User: The target is Protein DOWNSTREAM OF FLC from Arabidopsis thaliana.

Target sequence: VGTPFHIEGSVYCDTCRFGFETIATQYIRGARVRIVCKDRVTLKSELVGVAVTGPDGKYKVAVRGDRQDQQCLAELVHSPLSRCQEADPGRSTATVILTRSNGAASTRHYANAMGFFRDEPLRGCAALRKRYLADGDNRAI

Starting binder: DSFKSIEELKDFIAEYYPEVFEFPETEAMLLYNEIINIKMSFKAAKEDIELYIEFQKQIEEEEKQ

Predicted starting complex, target first:
């Protein structure tokens, strides 16, 4: 009864430890992600999917069943990059909405990118940080 | 003095910085720019591309070790 939901997302290494994706970001092949859904009434959690990112740092996972009564999250599990294994607490989970709505006919659902911090910033990160501070967030000048 | 599409940015890169397309991260970087920063000035693009190349060379050097 009903097509499965297809969740897509990405996992990155925050090579400058900025807390968000930049041109310095390295996408992680082989990172492990899980999808956990929590019943809104009983508060019980269920593991509903697991995924490993492909060569482009993206994962895809199919989750069966209508879950409109559940809150679902994608969560970081593991990074295979030895220098990039510290989950960014601000980017370590991503909300996924696994329900069908009138306007959203797609079975594909995109989760926000999740990230690990590199242990030491790459050379050049200080210069990149200064450019963001000098320009603020405005890149179209 | 800004790009109007991702294809125009790709054309700029292909003309002036063709080595960018040899890095495995480039497709993701371009997708990120299309989604997050759909307008990029020519000045900012030059600076960002040169930093991007420097970051990619560091990553390649570390992965060889």
């Amino acid at each position: 009864v009903g097509t499965p939901f297809h969740i897509e997302g990405s996992v990155y290494c925050d090579t400058c430890r900025f807390g968000f994706e930049t041109i310095a970001t390295q996408y992680i092949r082989g990172a492990r992600v899980r999808i956990v859904c929590k019943d809104r009434v009983t508060l019980k959690s269920e593991l509903v999917g697991v995924a490993v990112t492909g060569p482009d740092g993206k994962y895809k996972v199919a989750v069966r069943g209508d879950r409109q009564d559940q809150q679902c999250l994608a969560e970081l599990v593991h990074s295979p990059l030895s220098r990039c294994q510290e989950a960014d607490p601000g980017r370590s989970t991503a909300t996924v909405i696994l329900t069908r709505s009138n306007g959203a006919a797609s079975t594909r659902h995109y989760a926000n990118a999740m990230g690990f911090f590199r242990d030491e910033p790459l050379r050049g990160c200080a210069a990149l940080r200064k450019r963001y501070l000098a320009d603020g967030d405005n890149r179209a000048i | 003095d800004s790009f109007k599409s991702i294809e125009e940015l790709k054309d700029f890169i292909a003309e002036y910085y063709p080595e960018v397309f040899e890095f495995p991260e480039t497709e993701a970087m371009l997708l990120y720019n299309e989604i997050i920063n759909i307008k990029m000035s020519f000045k900012a693009a030059k600076e960002d591309i040169e930093l991007y190349i420097e970051f990619q060379k560091q990553i390649e050097e570390e992965e060889k070790q």

All structures and binding outcomes here are predictions, with no measured affinities behind them.

What happens in the first trial, with Y32V in the binder's helix 3 and Q58Y in helix 4?

Reply: Predicted binding is reduced. Binder Y32 originally rests against target E21 and T22, and Q58 against target L122 and R123, each adding a hydrogen bond to the target's backbone. The mutant cannot be placed reliably, so the loss of those bonds is only a possible cause. The starting design stays.

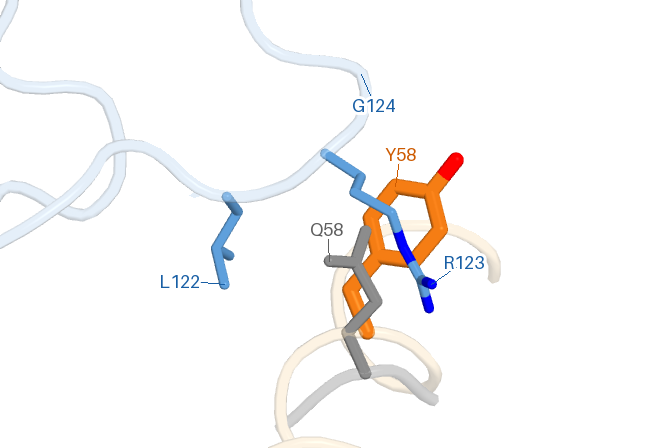
Q58Y beside target L122, R123 and G124, with the old side chain gray, the new one orange and target residues blue. Each close-up shows one of several predicted models, with close polar atoms joined by dashes; the text follows the consensus of the predictions, so the two can differ.

User: What about F55S and E62I, both in helix 4?

Reply: The calculation strongly disfavors them. Binder F55 sits among target C16, A24, L122, G124, C125 and L128, while E62 forms salt bridges with target R83 and R118. No dependable pose emerges, but serine is presumably too small and polar for that hydrophobic patch, and isoleucine cannot pair with arginine's charge.

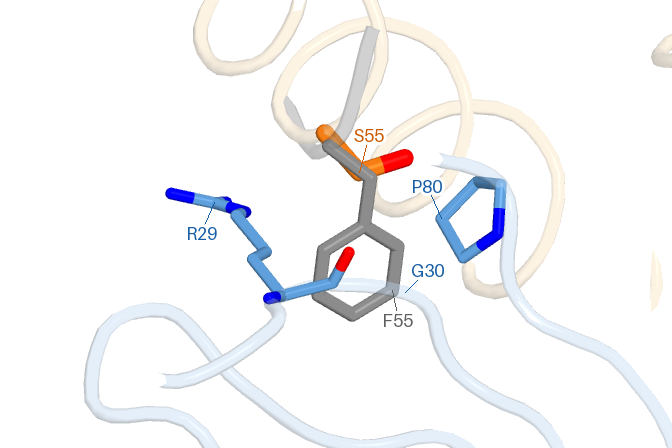
F55S, with the old binder laid onto the new pose and target R29, G30 and P80 drawn.

User: And F55D with Q58W?

Reply: Predicted binding is again greatly reduced, with no trustworthy pose. Aspartate would bring a charge into the nonpolar site of binder F55, and tryptophan may not reproduce Q58's hydrogen bond to the backbone of target R123. Either mutation could be responsible.

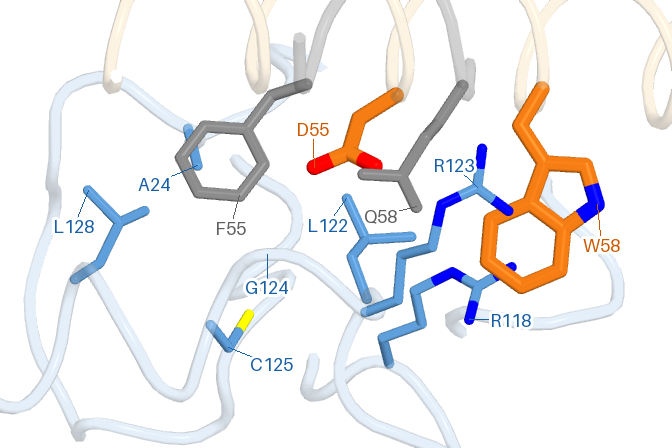
F55D and Q58W near target A24, L122, R123, G124, C125 and L128.

User: How do E54A and I59N fare on the same helix?

Reply: They are disfavored by the calculation. Alanine cannot keep binder E54's salt bridge to target R123, and asparagine is a polar substitute for I59, which lies against target Q26 and L122. The new arrangement is too uncertain to show which matters more.

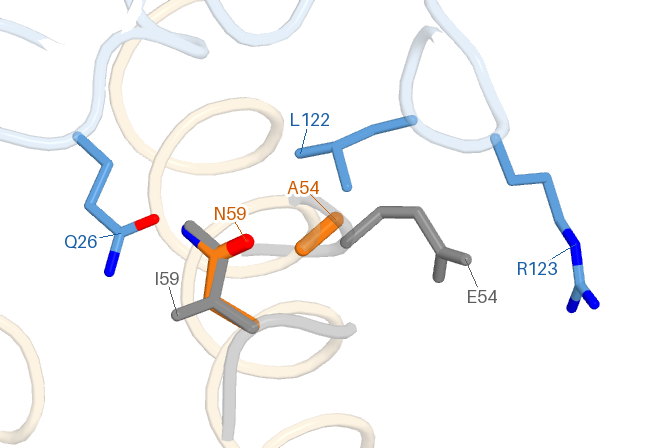
I59N and E54A with target Q26, L122 and R123.

User: What do K39F, in a loop, and E47W, in helix 4, do?

Reply: They reduce predicted binding, so the starting design remains the best design so far. Binder K39 has no persistent target contact, whereas E47 lies against target R131 and forms a salt bridge with it. Losing that charge pair is a plausible cost, though the mutant's placement is unresolved.

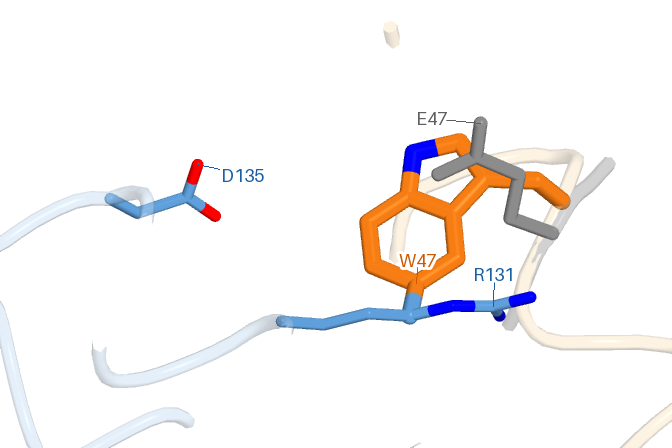
E47W with target R131 and D135.

User: What about D48M and F55L in helix 4?

Reply: The modelled interface improves greatly, and both are carried forward. Binder D48 touches target I23 and forms salt bridges with R131 and R139; methionine gives up those bridges and nestles against I23, L128 and R131. Binder L55 reaches less of the patch than phenylalanine but retains target A24, L122 and G124.

The pose also shifts, with binder T26 and E27 taking over from E25 and A28 against target Y27. Added hydrophobic packing at position 48 may explain the gain, but this trial does not separate the mutations.

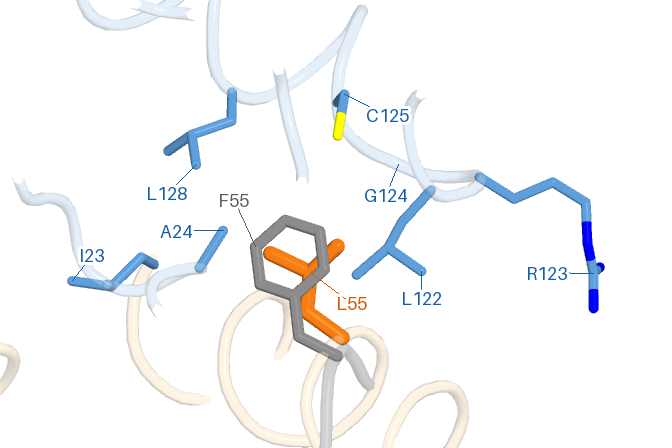
F55L among target I23, A24, L122, G124, C125 and L128.

User: How does that design respond to L30V in helix 3 together with L55R?

Reply: Its predicted binding drops sharply. Binder L30 leans on target T25 and Y27, which the shorter valine may not reach. Arginine would put a long, charged side chain where L55 meets target A24, L122 and G124. Both explanations are inferences, since the mutant has no reliable pose.

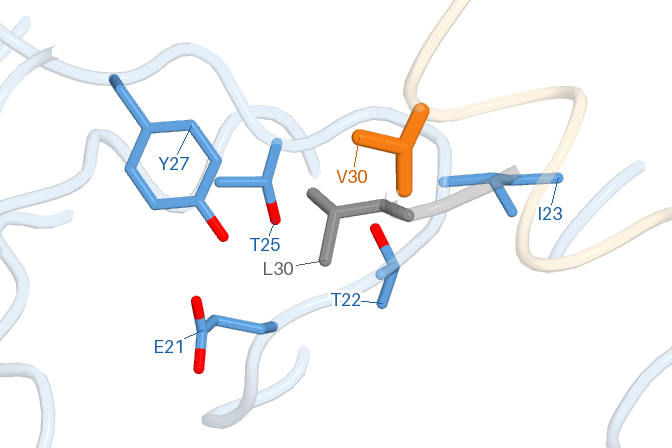
L30V with target E21, T22, I23, T25 and Y27.

User: And L30S combined with M48L and Y52I in helix 4?

Reply: The modelled interface deteriorates badly. Binder S30 touches target I23 instead of T25 and Y27. L48 keeps target I23 and R131 but misses L128, while I52 meets target I23 as the tyrosine does. Elsewhere, binder L31 loses target I23, and binder E34 loses its hydrogen bond to target Y132. New contacts, including a salt bridge from binder E54 to target R123, apparently do not compensate.

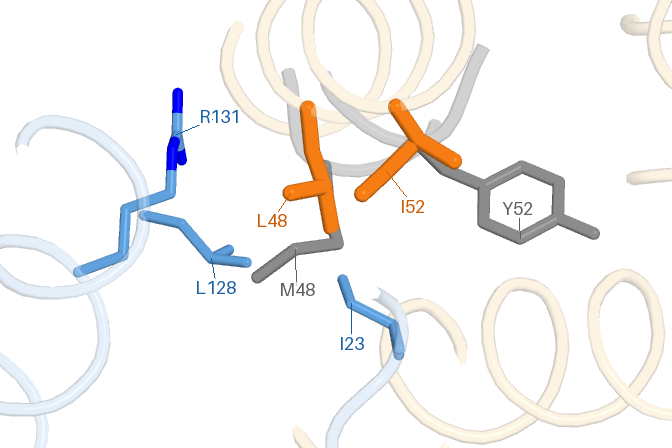
M48L and Y52I with target I23, L128 and R131.

User: What comes of Y52N with E62W?

Reply: This pair is heavily disfavored by the calculation and yields no clear binding geometry. Asparagine offers target I23 much less nonpolar surface than binder Y52 does, and tryptophan cannot replace E62's salt bridges to target R83 and R118. Both losses may contribute.

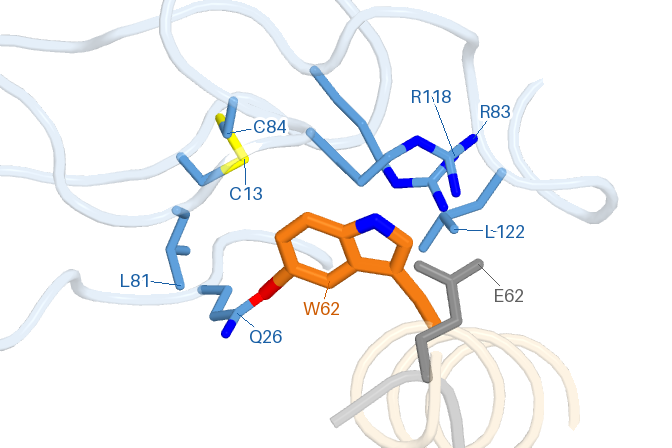
E62W with target residues including Q26, R83, R118 and L122.

User: What about E62D alone?

Reply: Predicted binding is improved, and D62 joins the best design so far. The shorter acid keeps the salt bridges to target R83 and R118, while binder L55 gains contact with target I23 and binder I59 with target T15. Holding the same charge on a shorter side chain may let helix 4 settle more snugly.

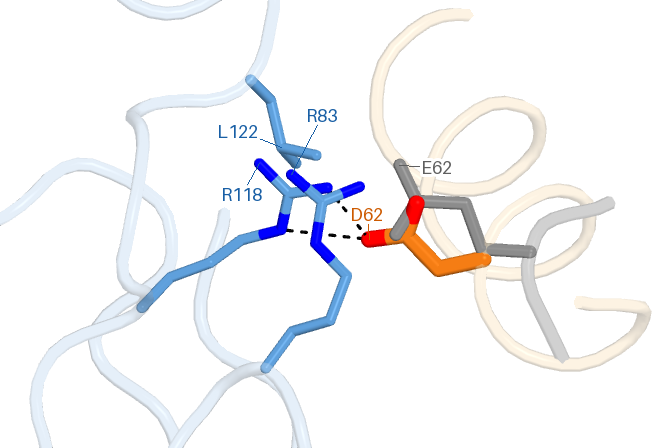
E62D with target R83, R118 and L122.

User: How do Y52F and E54L fare?

Reply: The calculation favors them, and both are kept. Binder F52 still rests on target I23, suggesting that the tyrosine hydroxyl is dispensable. E54 has no stable contact by this stage, and its leucine replacement only grazes target G124. Elsewhere, binder T26 reaches target D56, L55 reaches target C125, and binder Q56 hydrogen-bonds to the backbone of target I23, although M48 loses target L128. The benefit may come from these scattered adjustments.

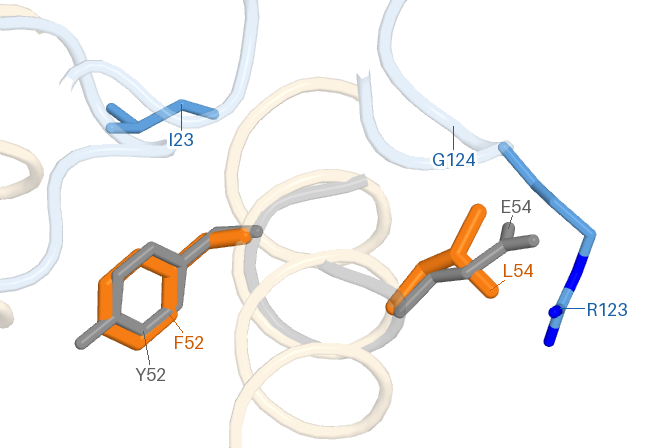
Y52F and E54L with target I23, R123 and G124.

User: What happens with A44P, L55I and E63K along helix 4?

Reply: Predicted binding is essentially unchanged, and none is adopted. Binder position 44 just brushes target R131 either way. I55 keeps target A24, L122 and G124 but lacks leucine's contacts with I23, C125 and L128. K63 only skims target Q26, to which E63 hydrogen-bonds. Gains elsewhere, such as binder E34 against target I23, may offset the losses.

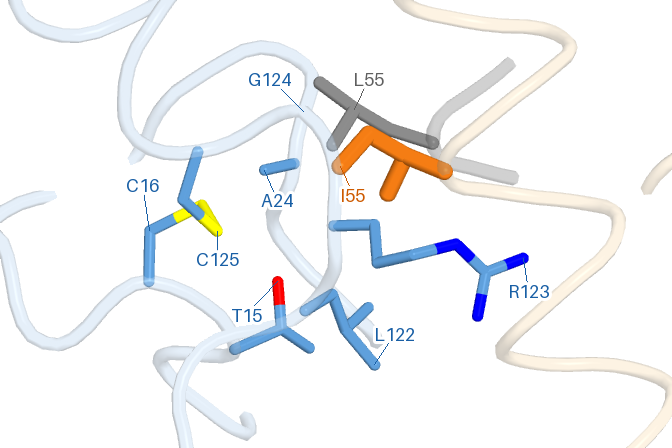
L55I with target residues including C16, A24, L122, G124 and C125.

User: And E22K in helix 2 with M48D?

Reply: They probably reduce predicted binding, so the best design so far stands. Binder position 22 makes no lasting target contact with either residue. D48 forms a salt bridge with target R131 but gives up methionine's contact with target I23, and binder E47 loses its own bridge to R131. The aspartate seems to sacrifice packing merely to take over a neighbor's partner.

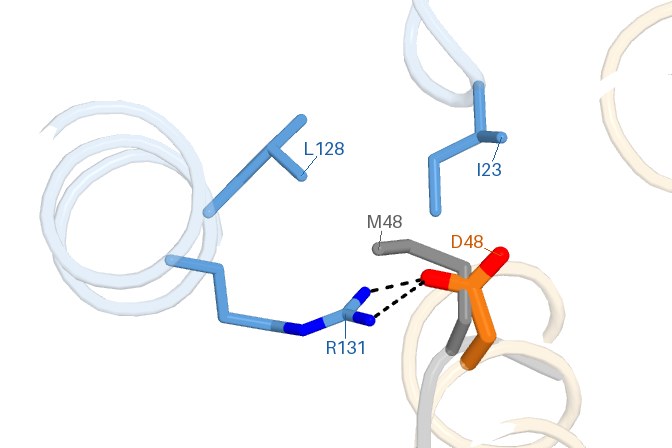
M48D with target I23, L128 and R131.

User: What about E27I in helix 3, with Q56V and I59S in helix 4?

Reply: The modelled interface deteriorates severely. Binder E27 lies against target Y27 and hydrogen-bonds to its backbone, whereas isoleucine hardly reaches it. V56 loses glutamine's hydrogen bonds to the backbone of target I23 and T25. S59 keeps target Q26, adding a hydrogen bond through its own backbone, but loses target T15 and L122. Removing polar anchors and hydrophobic packing together probably explains the decline.

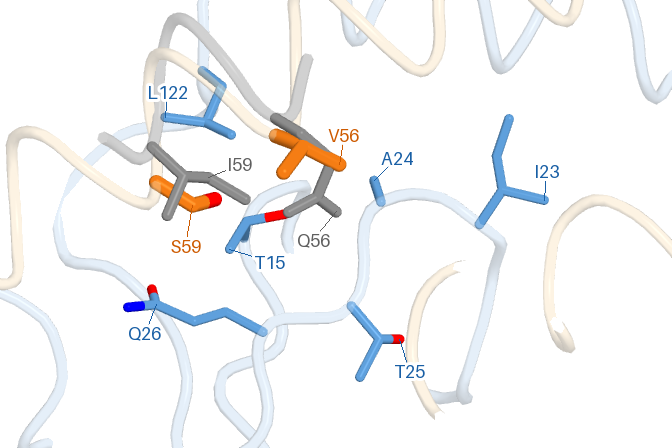
I59S and Q56V with target T15, I23, T25, Q26 and L122.

User: What does I59L do by itself?

Reply: It is disfavored by the calculation. Leucine touches target T15, Q26 and L122 just as isoleucine does, so its direct partners do not explain the result. Other contacts rearrange, with some gained but binder E34 losing its packing against target Y132 and L55 losing target C125. Isoleucine's branching may seat the helix better.

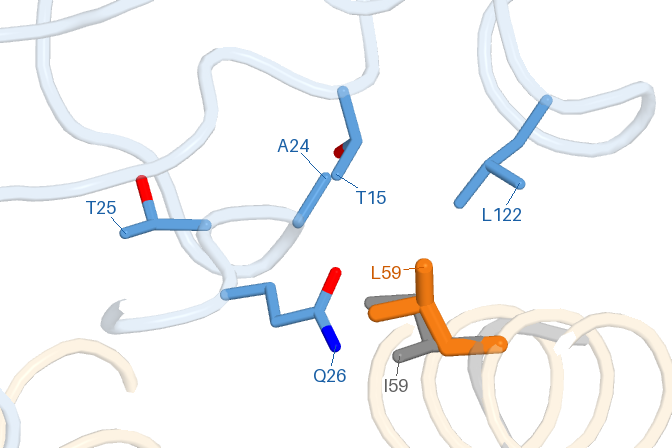
I59L with target T15, A24, T25, Q26 and L122.

User: And E27Y by itself?

Reply: Predicted binding falls steeply, and the binder no longer has a well-defined placement. The single mutation points to binder E27 as an important position. A bulky ring probably cannot reproduce the way glutamate both lies against target Y27 and hydrogen-bonds to its backbone.

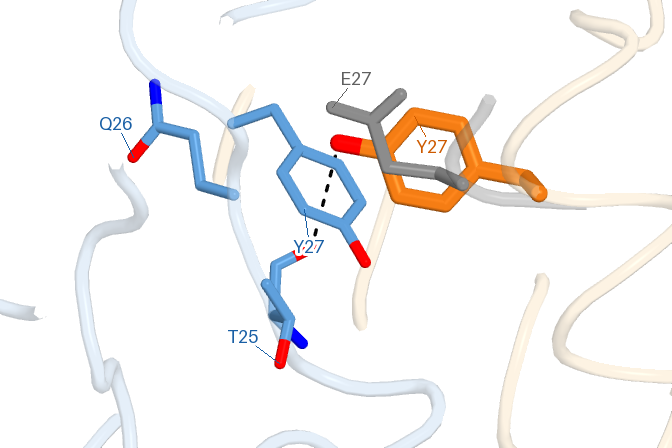
Binder E27Y with target T25, Q26 and Y27.

User: What comes of A44E, L55F and Q56K?

Reply: The modelled interface improves, and all three are carried forward. The restored binder F55 keeps leucine's partners, target I23, A24, L122, G124, C125 and L128, and adds C16. K56 retains the hydrogen bond to the backbone of target T25 but not I23, and binder M48 regains target L128. Where alanine only brushes target R131, E44 sits near target D135, a potentially repulsive pairing. Fuller hydrophobic packing may outweigh that, though no mutation can be credited alone.

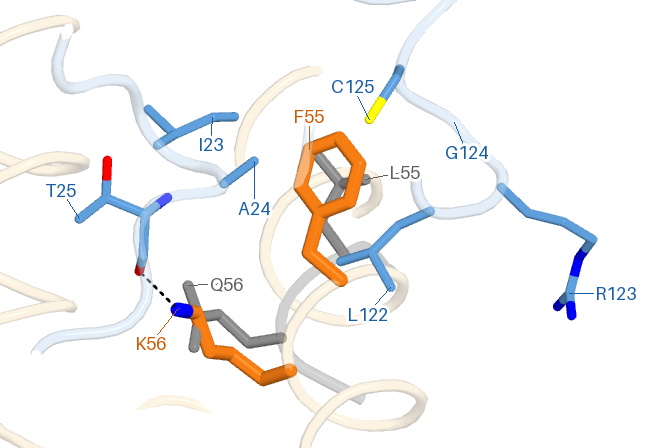
L55F and Q56K with target I23, A24, T25, L122, G124 and C125.

User: How do T26V and L31W in helix 3 fare?

Reply: The calculation disfavors them by a wide margin. Binder T26 rests on target Y27 and D56, and L31 on target I23, but neither replacement holds a target contact. The binder shifts, its E27 losing target Q26 and Y27 while E25 moves against Y27 and Y32 bonds to the backbone of target E21 and T22. Tryptophan's bulk or the loss of threonine's hydroxyl may dislodge helix 3.

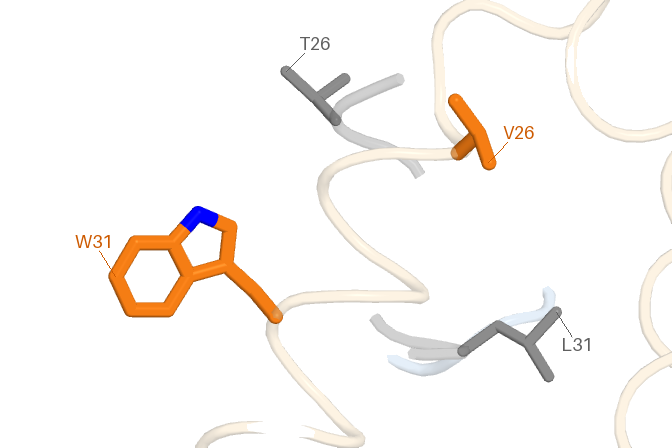
T26V and L31W, with the old binder laid onto the new pose and no target residue near enough to be drawn.

User: Which design is best overall?

Reply: The one carrying A44E, D48M, Y52F, E54L, Q56K and E62D, with position 55 back at phenylalanine. Its predicted binding is greatly improved over the start, and its interface is modelled with confidence.

Final binder: DSFKSIEELKDFIAEYYPEVFEFPETEAMLLYNEIINIKMSFKEAKEMIELFILFKKQIEEDEKQ

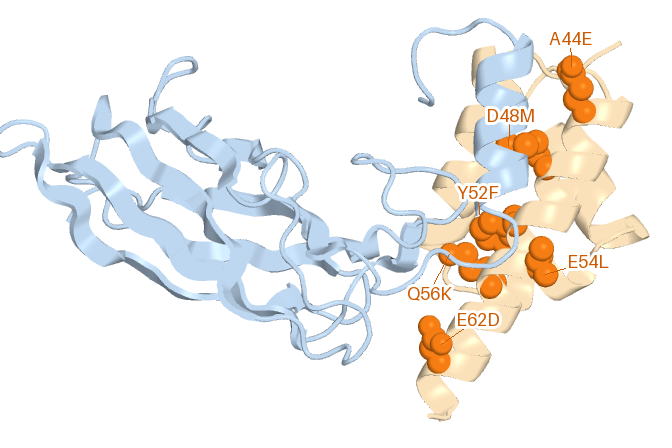
The whole final complex, with the target pale blue, the binder pale orange and side chains that differ from the start as orange spheres.

User: What does this target want from a binder?

Reply: The predictions favor a hydrophobic face on helix 4, centered on binder position 55 in the patch around target A24, L122 and G124. Phenylalanine covers it most fully, leucine also serves, and isoleucine appears tolerated. Around it they favor M48 against target I23 and L128, L51 against target G124 and L128, an aromatic ring at 52 against target I23, and isoleucine rather than leucine at 59.

At the edges, the favored design pairs acids with target arginines: binder E47 with R131, and position 62, preferably aspartate, with R83 and R118. Binder E27, K56 and Q58 hydrogen-bond to the target's backbone at Y27, T25 and R123, respectively. On helix 3, binder T26 and L30 lie against target Y27, and L31 and E34 against target I23.

The predictions argue most directly against tyrosine at binder position 27 and leucine at 59. They also discourage polar or charged residues at 55, smaller side chains at 30, 52 and 59, bulky aromatics at 31 and 58, and removing the acids at 47 and 62, although those lessons come from combined mutations and are less certain.